The starting design is an antibody Fv set against a bacterial Big-1 domain-containing protein, of which the sequence here may be just one domain.

Target: MVTVKVVWRDTGKPVKGSRVAIGFDGFTRGVTDSEYTDEDGEAHFDAEPGTGEVYVDGSTKHRGRISGRIVVYI

Starting design: VH: EVQLQQSGVELVRAGSSVKMSCKASGYTVTDHPMNWVKQRPGQGLEWIGYNDPAEDDITYNEKFKGKTTLTVDKSSNTAYMQLRSLTSEDSAVYFCARVPGDRGWDGFKYWGQGTTLTVSS VL: DIQMTQIPSSLSASLGDRVSISCRASQDIVNTLNWYQQKPDGTIKLLIYFANRLASGVPSRFSGSGSGTDYSLTISNLEQEDIATYFCQQARNIRFTFGGGTKLEIK

Folding the sequences together gives this model.
């Protein structure tokens, strides 16, 4: 389970309705389905931990280890 | 600098086989999957398959299973594609191509120059 | 397999023009859409990857946009060297597929 929380950079408030996906390293691993953030700004992924990138509305917001809970700012 | 140098033009008879090469430089050929792409005149690009020696994984587009054999020779740092039972439908330009890193969706940054195959009856 | 529909199949434009090429996937490809340029001599070059990322060495007059199933390549301020055939390619899964191509000519 990986959780991505999206917050506004200037307010720290959660962002609802952002489209989130995770691209994991590895030639065959691929990109997760898109998930939209909920009222708490969270999107949840049934994925094994790994390294890669987190995309929010098509922009890279995180690069590195992806496990547990990740907070990203837009 | 990564470069892919392909073998030259092939003119072969229908019913025969051909083996074309893609010599890698700037990296070890077994470290990254090698992809192959077909381009017939008047048609676009078709992905044929890849050979990933590090994972012992050779995967073909279903359309090319039985037609195609992909191999790699580490000692010469060269990838090969063999086509068998050639027909005029196999006349095309064939490319080898590689993504730049560890992700299949990063696009093929490195391309060979192409090998033109002409199959005569 | 994910089918890629690319339009138009050919395009004629003038130097300095802004042109756009459309690519539609048969299902959501989550921005895993790449654009290639094939010059008249047959050489192929990656222009755009992940829908909108400019490949190294590619002029900024090339740009990509779109999401989901609908993507486009835009060439601003068209130059003579842009005479080529352009292909989109999905990479959502390993069974890569390409659009049918767009041949660009300068009139």
């Amino acid at each position: 389970m990986v959780t991505v929380k999206v917050v506004w950079r200037d307010t720290g408030k959660p962002v609802k309705g952002s489209r989130v996906a995770i691209g994991f390293d590895g030639f065959t691993r691929g990109v997760t389905d898109s998930e939209y953030t909920d009222e708490d700004g969270e999107a949840h992924f049934d994925a094994e931990p790994g390294t890669g990138e987190v995309y929010v509305d098509g922009s890279t917001k995180h690069r590195g280890r992806i496990s547990g809970r990740i907070v990203v700012y837009i | 600098e990564v470069q892919l140098q392909q073998s030259g033009v092939e003119l072969v008879r229908a019913g025969s086989s051909v083996k074309m090469s893609c010599k890698a430089s700037g990296y070890t050929v077994t470290d990254h999957p090698m992809n192959w792409v077909k381009q017939r005149p008047g048609q676009g690009l078709e992905w044929i398959g890849y050979n990933d020696p590090a994972e012992d994984d050779i995967t073909y587009n279903e359309k090319f299973k039985g037609k195609t054999t992909l191999t790699v020779d580490k000692s010469s740092n060269t990838a090969y594609m063999q086509l068998r039972s050639l027909t005029s439908e196999d006349s095309a330009v064939y490319f080898c191509a590689r993504v730049p890193g560890d992700r299949g969706w990063d696009g093929f940054k490195y391309w060979g120059q192409g090998t033109t195959l002409t199959v005569s009856s | 397999d994910i089918q890629m529909t690319q339009i138009p199949s050919s395009l004629s434009a003038s130097l300095g023009d802004r042109v756009s090429i459309s690519c539609r996937a048969s299902q959501d490809i989550v921005n895993t859409l790449n654009w290639y340029q094939q010059k008249p001599d047959g050489t192929i070059k990656l222009l755009i990857y992940f829908a909108n990322r400019l490949a190294s060495g590619v002029p900024s007059r090339f740009s990509g946009s779109g999401s989901g199933t609908d993507y486009s390549l835009t060439i601003s301020n068209l130059e003579q060297e842009d005479i080529a055939t352009y292909f989109c390619q999905q990479a959502r899964n390993i069974r890569f597929t390409f659009g049918g191509g767009t041949k660009l000519e300068i009139k």

Structures and effects on binding all come from a prediction model, so they are plausible guesses rather than measurements. H: and L: mark the binder's heavy and light chains, each numbered sequentially, and unprefixed residues belong to the target.

The Fv sits over a target loop running from Asp25 to Ser34. Phe27 is surrounded by H:Pro33, H:Tyr50, H:Val99, L:Ile94 and L:Phe96. In CDR-H3, H:Asp102 makes backbone hydrogen bonds with Gly26 and Phe27, H:Arg103 forms a salt bridge with Glu53, and H:Trp105 lies across Gly23, Phe24, Gly30 and Val31. L:Val30 and L:Thr32 also touch Val31, and L:Arg92 pairs with Asp33. On the neighbouring strands, L:Phe50 rests on Tyr55 and L:Arg53 reaches Glu53 and Thr60.

## Step 1: H:G104P

H:G104P, in CDR-H3, is predicted to boost binding. The glycine only grazes Gly26 and Phe27, whereas proline packs against Phe27. H:Arg103 also gains a salt bridge with Asp25, though L:Ile94 loses contact with Phe27. Proline probably helps by adding a compact nonpolar surface and stiffening the loop. This design becomes the running best.

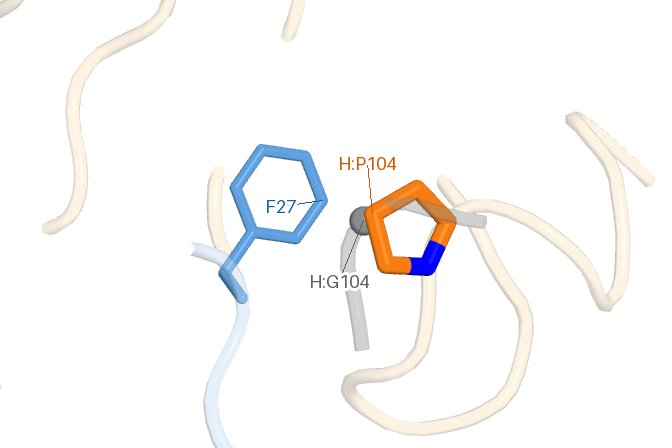
H:G104P beside Phe27, with the old side chain in gray, the new one in orange and the target in blue. Here and below, any dashes link polar atoms that lie close in one sampled model; the description keeps to bonds found in a majority of the models.

## Step 2: H:D102F and H:W105Y

With H:D102F and H:W105Y in CDR-H3, predicted binding is much weaker. In the running best, H:Asp102 hydrogen-bonds to the backbone of Gly26 and Phe27, while H:Trp105 covers Gly23, Gly30 and Val31 and hydrogen-bonds to Tyr55. The variant cannot be placed reliably, so there are no new contacts to explain the loss. Both changes are dropped.

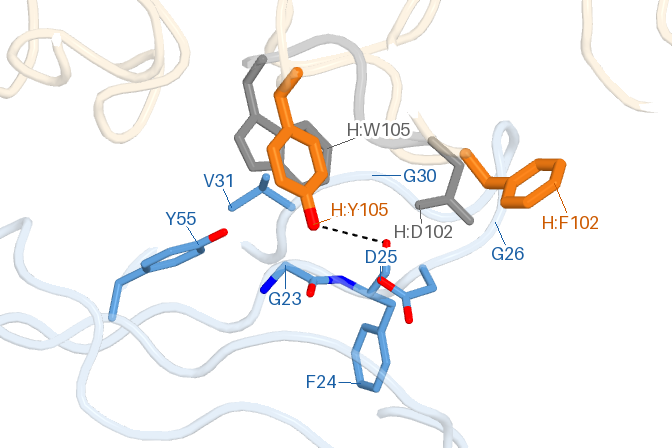
H:D102F and H:W105Y with Gly23, Asp25, Gly26, Val31 and Tyr55.

## Step 3: H:P104L and L:V30I

The predicted effect of H:P104L with L:V30I is negative. The original proline touches Phe27, and the valine in CDR-L1 touches Val31. Both replacements are larger and still nonpolar, but leucine gives up proline's backbone restraint. The modelled pose is too uncertain to show which change matters, and neither is kept.

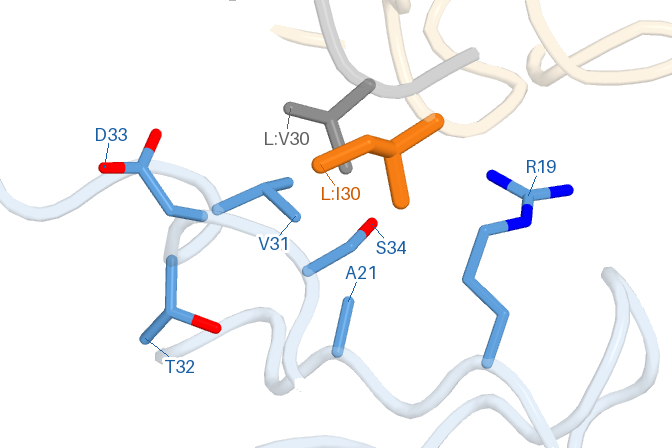
L:V30I near Val31, Thr32, Asp33 and Ser34.

## Step 4: L:V30H and L:N31D

L:V30H and L:N31D, neighbours in CDR-L1, bring a large predicted gain. Valine offers only nonpolar contact with Val31, while histidine packs against Asp33 and Ser34 and hydrogen-bonds to both, including the Ser34 backbone. At L:31, an asparagine that scarcely reaches Arg19 becomes an aspartate that forms a salt bridge with it. Both seem suited to this polar edge of the site, although their shares cannot be separated. The pair joins the running best.

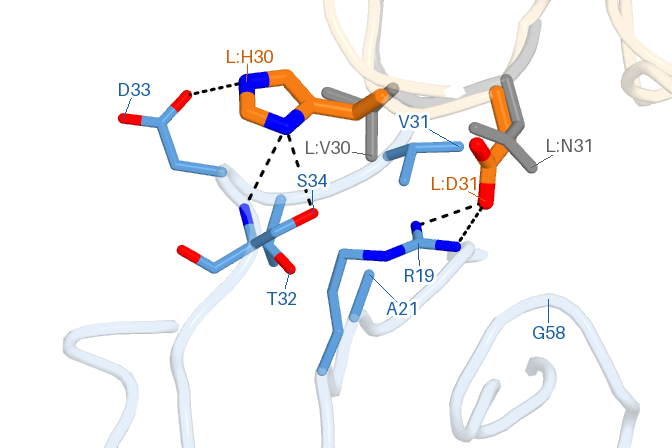
L:V30H and L:N31D with Arg19, Val31, Asp33 and Ser34.

## Step 5: H:V29I and L:I94G

Predicted binding is stronger with H:V29I and L:I94G. Neither residue at H:29, in CDR-H1, makes lasting contact with the target. In CDR-L3, L:Ile94 leans on Thr28, whereas glycine makes a backbone-to-backbone hydrogen bond with Phe27. H:Asp102 shifts its own backbone bond from Phe27 to Gly26, and L:Arg92 gains one with Val31. Removing the side chain may let the main chains approach, but an indirect contribution from H:Ile29 remains possible. Both changes are carried forward.

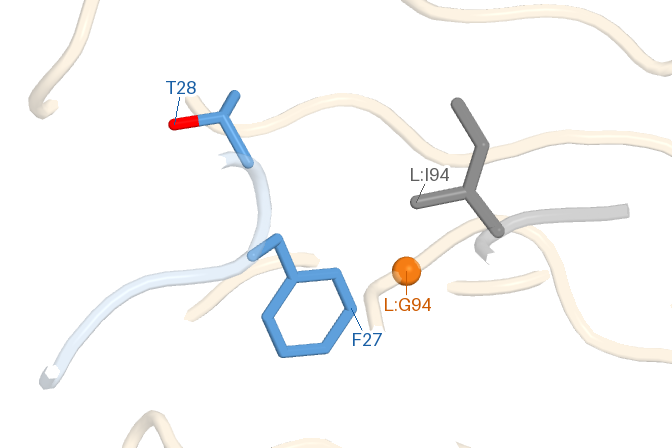
L:I94G beside Phe27 and Thr28.

## Step 6: H:R103L and L:D31V

Together, H:R103L and L:D31V are predicted to diminish binding. H:Arg103 forms salt bridges with Asp25 and Glu53, while leucine merely rests against Glu53. Valine at L:31 loses the Arg19 salt bridge and finds no regular partner, and L:His30 loosens its hold on Ser34. Nonpolar side chains appear to be poor substitutes opposite these charges. The running best stands.

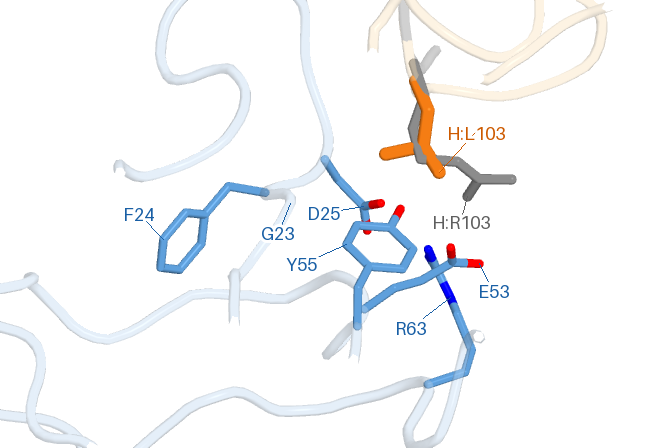
H:R103L with Asp25, Glu53 and Arg63.

## Step 7: H:P104Y and L:R53Q

H:P104Y with L:R53Q gives a large predicted loss. Tyrosine lies against Gly30 instead of Phe27, while H:Val99 loses Phe27 and H:Trp105 loses its bond to Tyr55, suggesting that the bulky ring disturbs CDR-H3. In CDR-L2, arginine hydrogen-bonds to Thr60 and the Gly58 backbone, but the shorter glutamine only brushes Gly58. Either change could be responsible, and both are discarded.

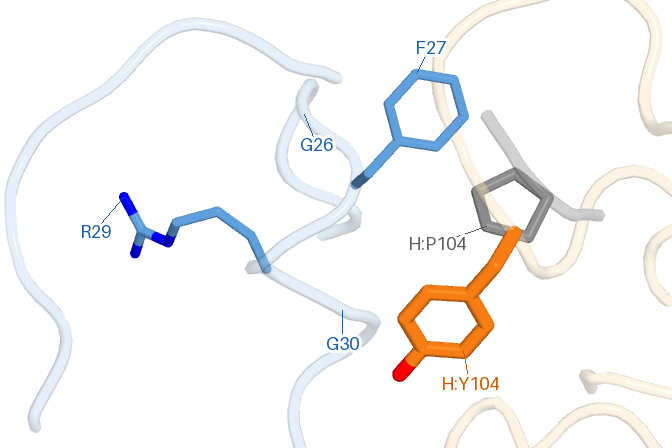
H:P104Y with Gly26, Phe27, Arg29 and Gly30.

## Step 8: H:V99I and L:F96L

The design with H:V99I and L:F96L is far inferior by the score. Isoleucine in CDR-H3 touches Phe27 just as valine does, but leucine in CDR-L3 hardly reaches the ring that L:Phe96 packs against. The backbone bonds of H:Asp102 also rearrange. Lost aromatic packing is a plausible cause, though crowding by isoleucine cannot be excluded. Neither change stays.

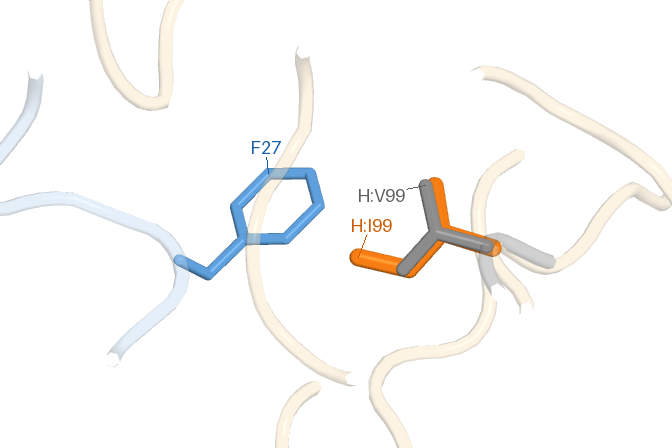
H:V99I next to Phe27.

## Step 9: H:Y50D and L:H30V

Predicted binding is weaker after H:Y50D and L:H30V. In CDR-H2, tyrosine packs against Phe27, while the short, charged aspartate makes only glancing contact. Valine at L:30 returns to Val31, giving up histidine's contacts with Asp33 and Ser34. The L:Gly94 backbone bond with Phe27 also disappears. The pair seems to loosen two separate parts of the interface and is set aside.

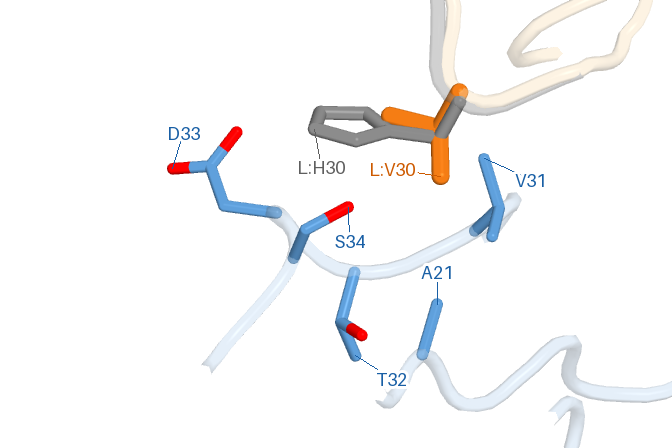
L:H30V with Val31, Asp33 and Ser34.

## Step 10: H:R103E

On its own, H:R103E has a strongly negative predicted effect. Arginine pairs with Asp25 and Glu53 while tolerating the like charge of Arg63. Glutamate reverses this arrangement, pairing with Arg63 but facing both acids. The result suggests that the acidic residues dominate this patch and favor a positive partner. H:Arg103 is retained.

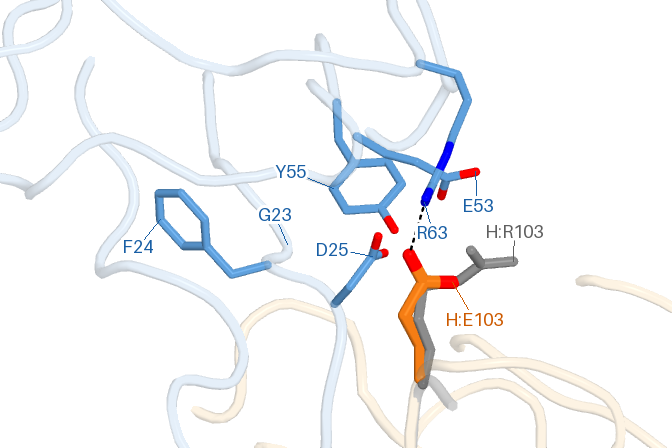
H:R103E among Asp25, Glu53 and Arg63.

## Step 11: H:W105Y and L:H30I

A large predicted loss follows H:W105Y and L:H30I. Tyrosine still covers Gly23, Gly30 and Val31, but trades tryptophan's hydrogen bond with Tyr55 for bonds to the Gly23 and Phe24 backbone. Isoleucine touches Val31 and cannot reproduce histidine's hydrogen bonding to Ser34. The new backbone bonds apparently do not make up for what is lost, and the running best is unchanged.

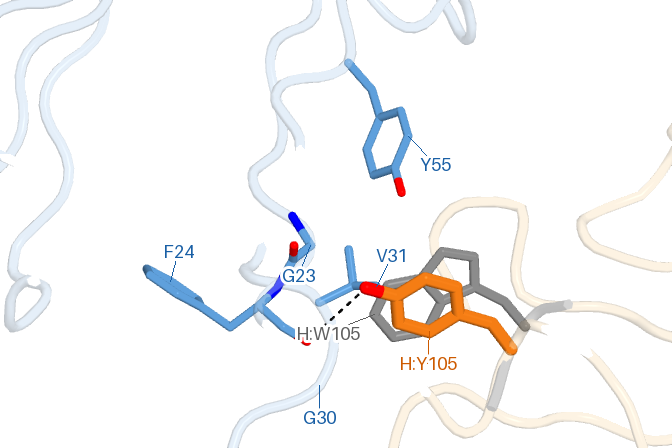
H:W105Y with Gly23, Phe24, Gly30, Val31 and Tyr55.

## Step 12: H:R103W and L:N93L

H:R103W and L:N93L are predicted to diminish binding sharply. Tryptophan hydrogen-bonds to Asp25 and lies against Glu53, but has no charge to replace arginine's salt bridges. At L:93 in CDR-L3, asparagine and leucine alike only skim Phe27, Thr28 and Gly30. The contacts therefore point toward the lost arginine, without isolating it. Both changes are left behind.

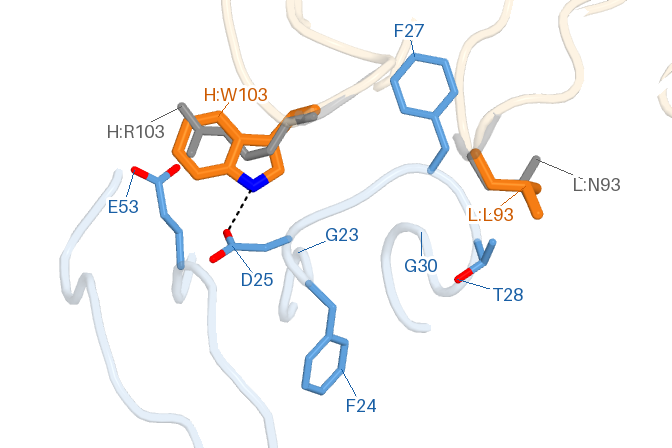
H:R103W and L:N93L with Asp25, Phe27, Thr28, Gly30 and Glu53.

## Step 13: L:D31Q and L:F50Q

With L:D31Q and L:F50Q, predicted binding is far weaker. Neutral glutamine at L:31 exchanges the Arg19 salt bridge for a faint contact. At L:50 in CDR-L2, glutamine leaves the target, removing phenylalanine's packing against Tyr55. L:His30 and L:Arg53 also lose their bonds to the backbone of Ser34 and Gly58, respectively, so the replaced residues may help position their neighbours. The pair is not kept.

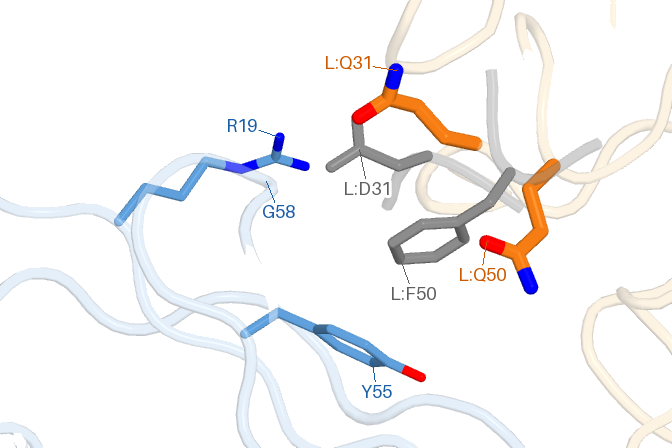
L:D31Q and L:F50Q with Arg19, Tyr55 and Gly58.

## Step 14: H:W105F and L:H30Q

Combining H:W105F and L:H30Q is inferior by the score. Phenylalanine preserves the packing on Gly23, Gly30 and Val31 but lacks a donor for the hydrogen bond to Tyr55. Glutamine touches Val31 and Asp33 and still bonds to Ser34, yet loses histidine's packing on that serine and the bond to its backbone. Each appears to do only part of the original job, so the running best stays.

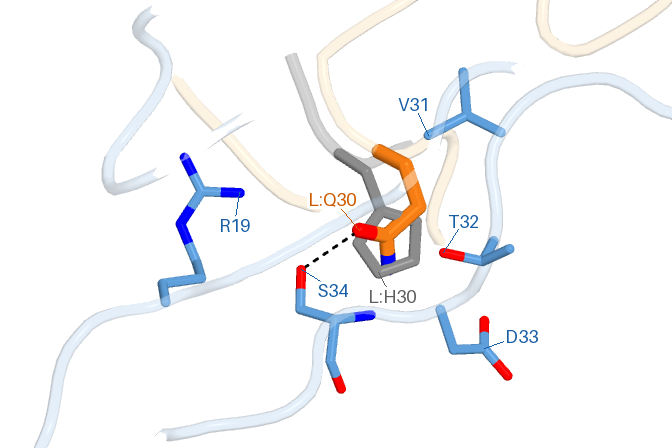
L:H30Q with Val31, Thr32, Asp33 and Ser34.

## Step 15: H:P104R and L:D31L

The predicted effect of H:P104R with L:D31L is strongly negative. Arginine keeps proline's contact with Phe27, bonds to its backbone and reaches Gly30. However, leucine abandons the Arg19 salt bridge, and L:Arg92 loses its hydrogen bonds to the Val31 backbone. Those losses, perhaps with a more flexible CDR-H3, seem to outweigh the added contacts. Neither change is adopted.

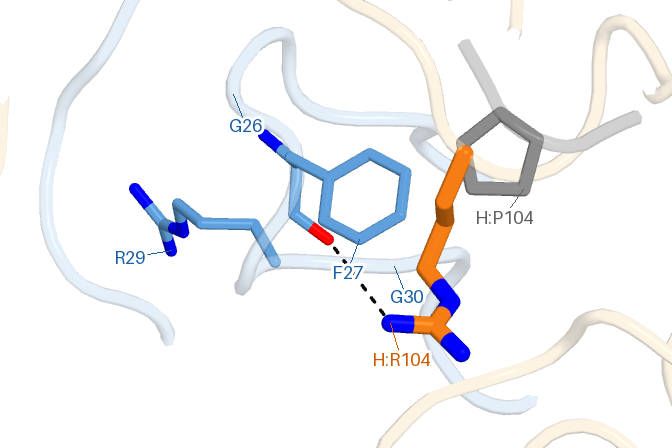
H:P104R with Gly26, Phe27, Arg29 and Gly30.

## Step 16: H:R103Y and H:P104H

H:R103Y and H:P104H produce a large predicted loss. They replace the arginine that bridges Asp25 and Glu53 and the proline that meets Phe27 with adjacent aromatic residues. Lost charge and altered loop shape could both matter, but the model settles on no dependable arrangement to check this against. Both are dropped.

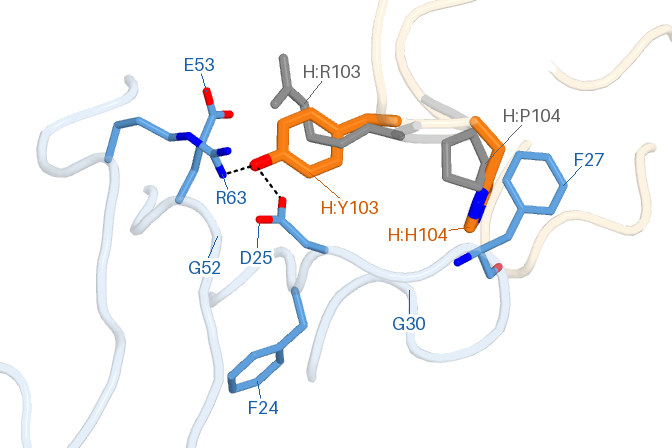
H:R103Y and H:P104H with Asp25, Phe27, Glu53 and Arg63.

## Step 17: L:G94S

L:G94S alone is predicted to diminish binding. Serine touches Phe27 and hydrogen-bonds to its backbone, but glycine's direct bond between the main chains is gone. Together with step 5, this suggests that even a small side chain hinders close backbone pairing here. L:Gly94 remains.

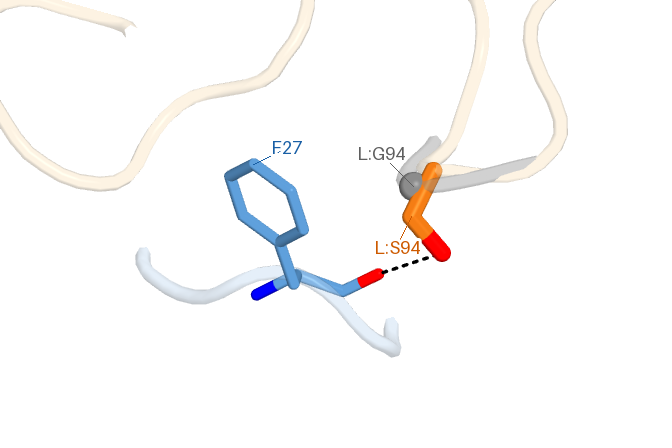
L:G94S beside Phe27.

## Step 18: H:Y50E and H:R103K

Predicted binding is much weaker with H:Y50E and H:R103K. Glutamate still touches Phe27, but puts a charge where tyrosine offers an aromatic ring. Lysine keeps the Asp25 salt bridge and remains near Arg63, yet loses Glu53. Arginine's broader charged group may be needed to span both acids, although the glutamate could account for much of the loss. Neither change is carried forward.

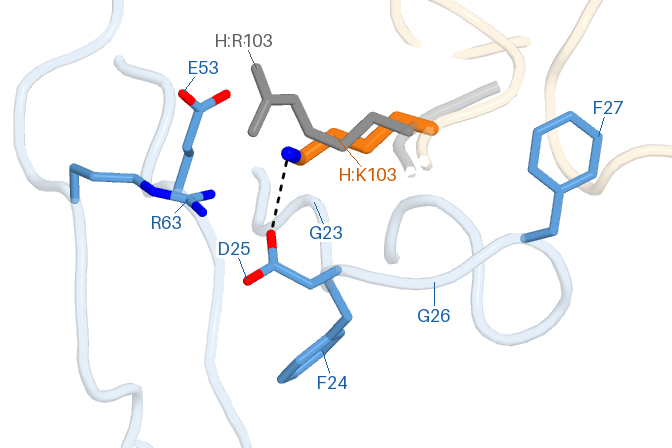
H:R103K with Asp25, Glu53 and Arg63.

## The resulting design

The overall best is the design from step 5, carrying H:V29I, H:G104P, L:V30H, L:N31D and L:I94G. Its interface is modelled with confidence, and its predicted binding is much stronger than that of the starting design.

Final design: VH: EVQLQQSGVELVRAGSSVKMSCKASGYTITDHPMNWVKQRPGQGLEWIGYNDPAEDDITYNEKFKGKTTLTVDKSSNTAYMQLRSLTSEDSAVYFCARVPGDRPWDGFKYWGQGTTLTVSS VL: DIQMTQIPSSLSASLGDRVSISCRASQDIHDTLNWYQQKPDGTIKLLIYFANRLASGVPSRFSGSGSGTDYSLTISNLEQEDIATYFCQQARNGRFTFGGGTKLEIK

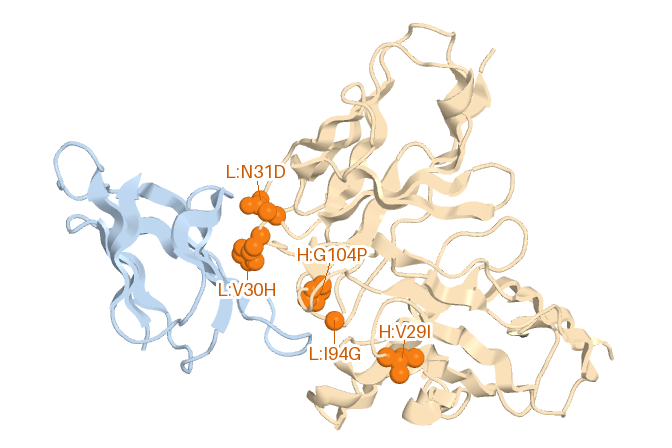
The whole final complex, with the target in pale blue, the binder in pale orange and side chains that differ from the start as orange spheres.

## What this target wants

The predictions favor a close, largely nonpolar enclosure for Phe27, built from H:Pro33, H:Tyr50, H:Val99, H:Pro104 and L:Phe96. They also favor backbone pairing with the target loop, through H:Asp102, L:Arg92 and a glycine at L:94. Tryptophan at H:105 appears to suit the surface of Gly23, Gly30 and Val31 because it can also hydrogen-bond to Tyr55.

Around this core, the favored residues match the local chemistry: arginine at H:103 for Asp25 and Glu53, aspartate at L:31 for Arg19, and histidine at L:30 for Asp33 and Ser34. L:Phe50 supplies a ring against Tyr55, and L:Arg53 reaches Gly58 and Thr60.

The predictions argue most directly against a negative charge at H:103 and against even a serine side chain at L:94. With less certainty, since these changes come in pairs, they also disfavor bulky replacements for H:Pro104, acidic or smaller residues in place of the aromatics around Phe27, and neutral residues in place of the salt bridges.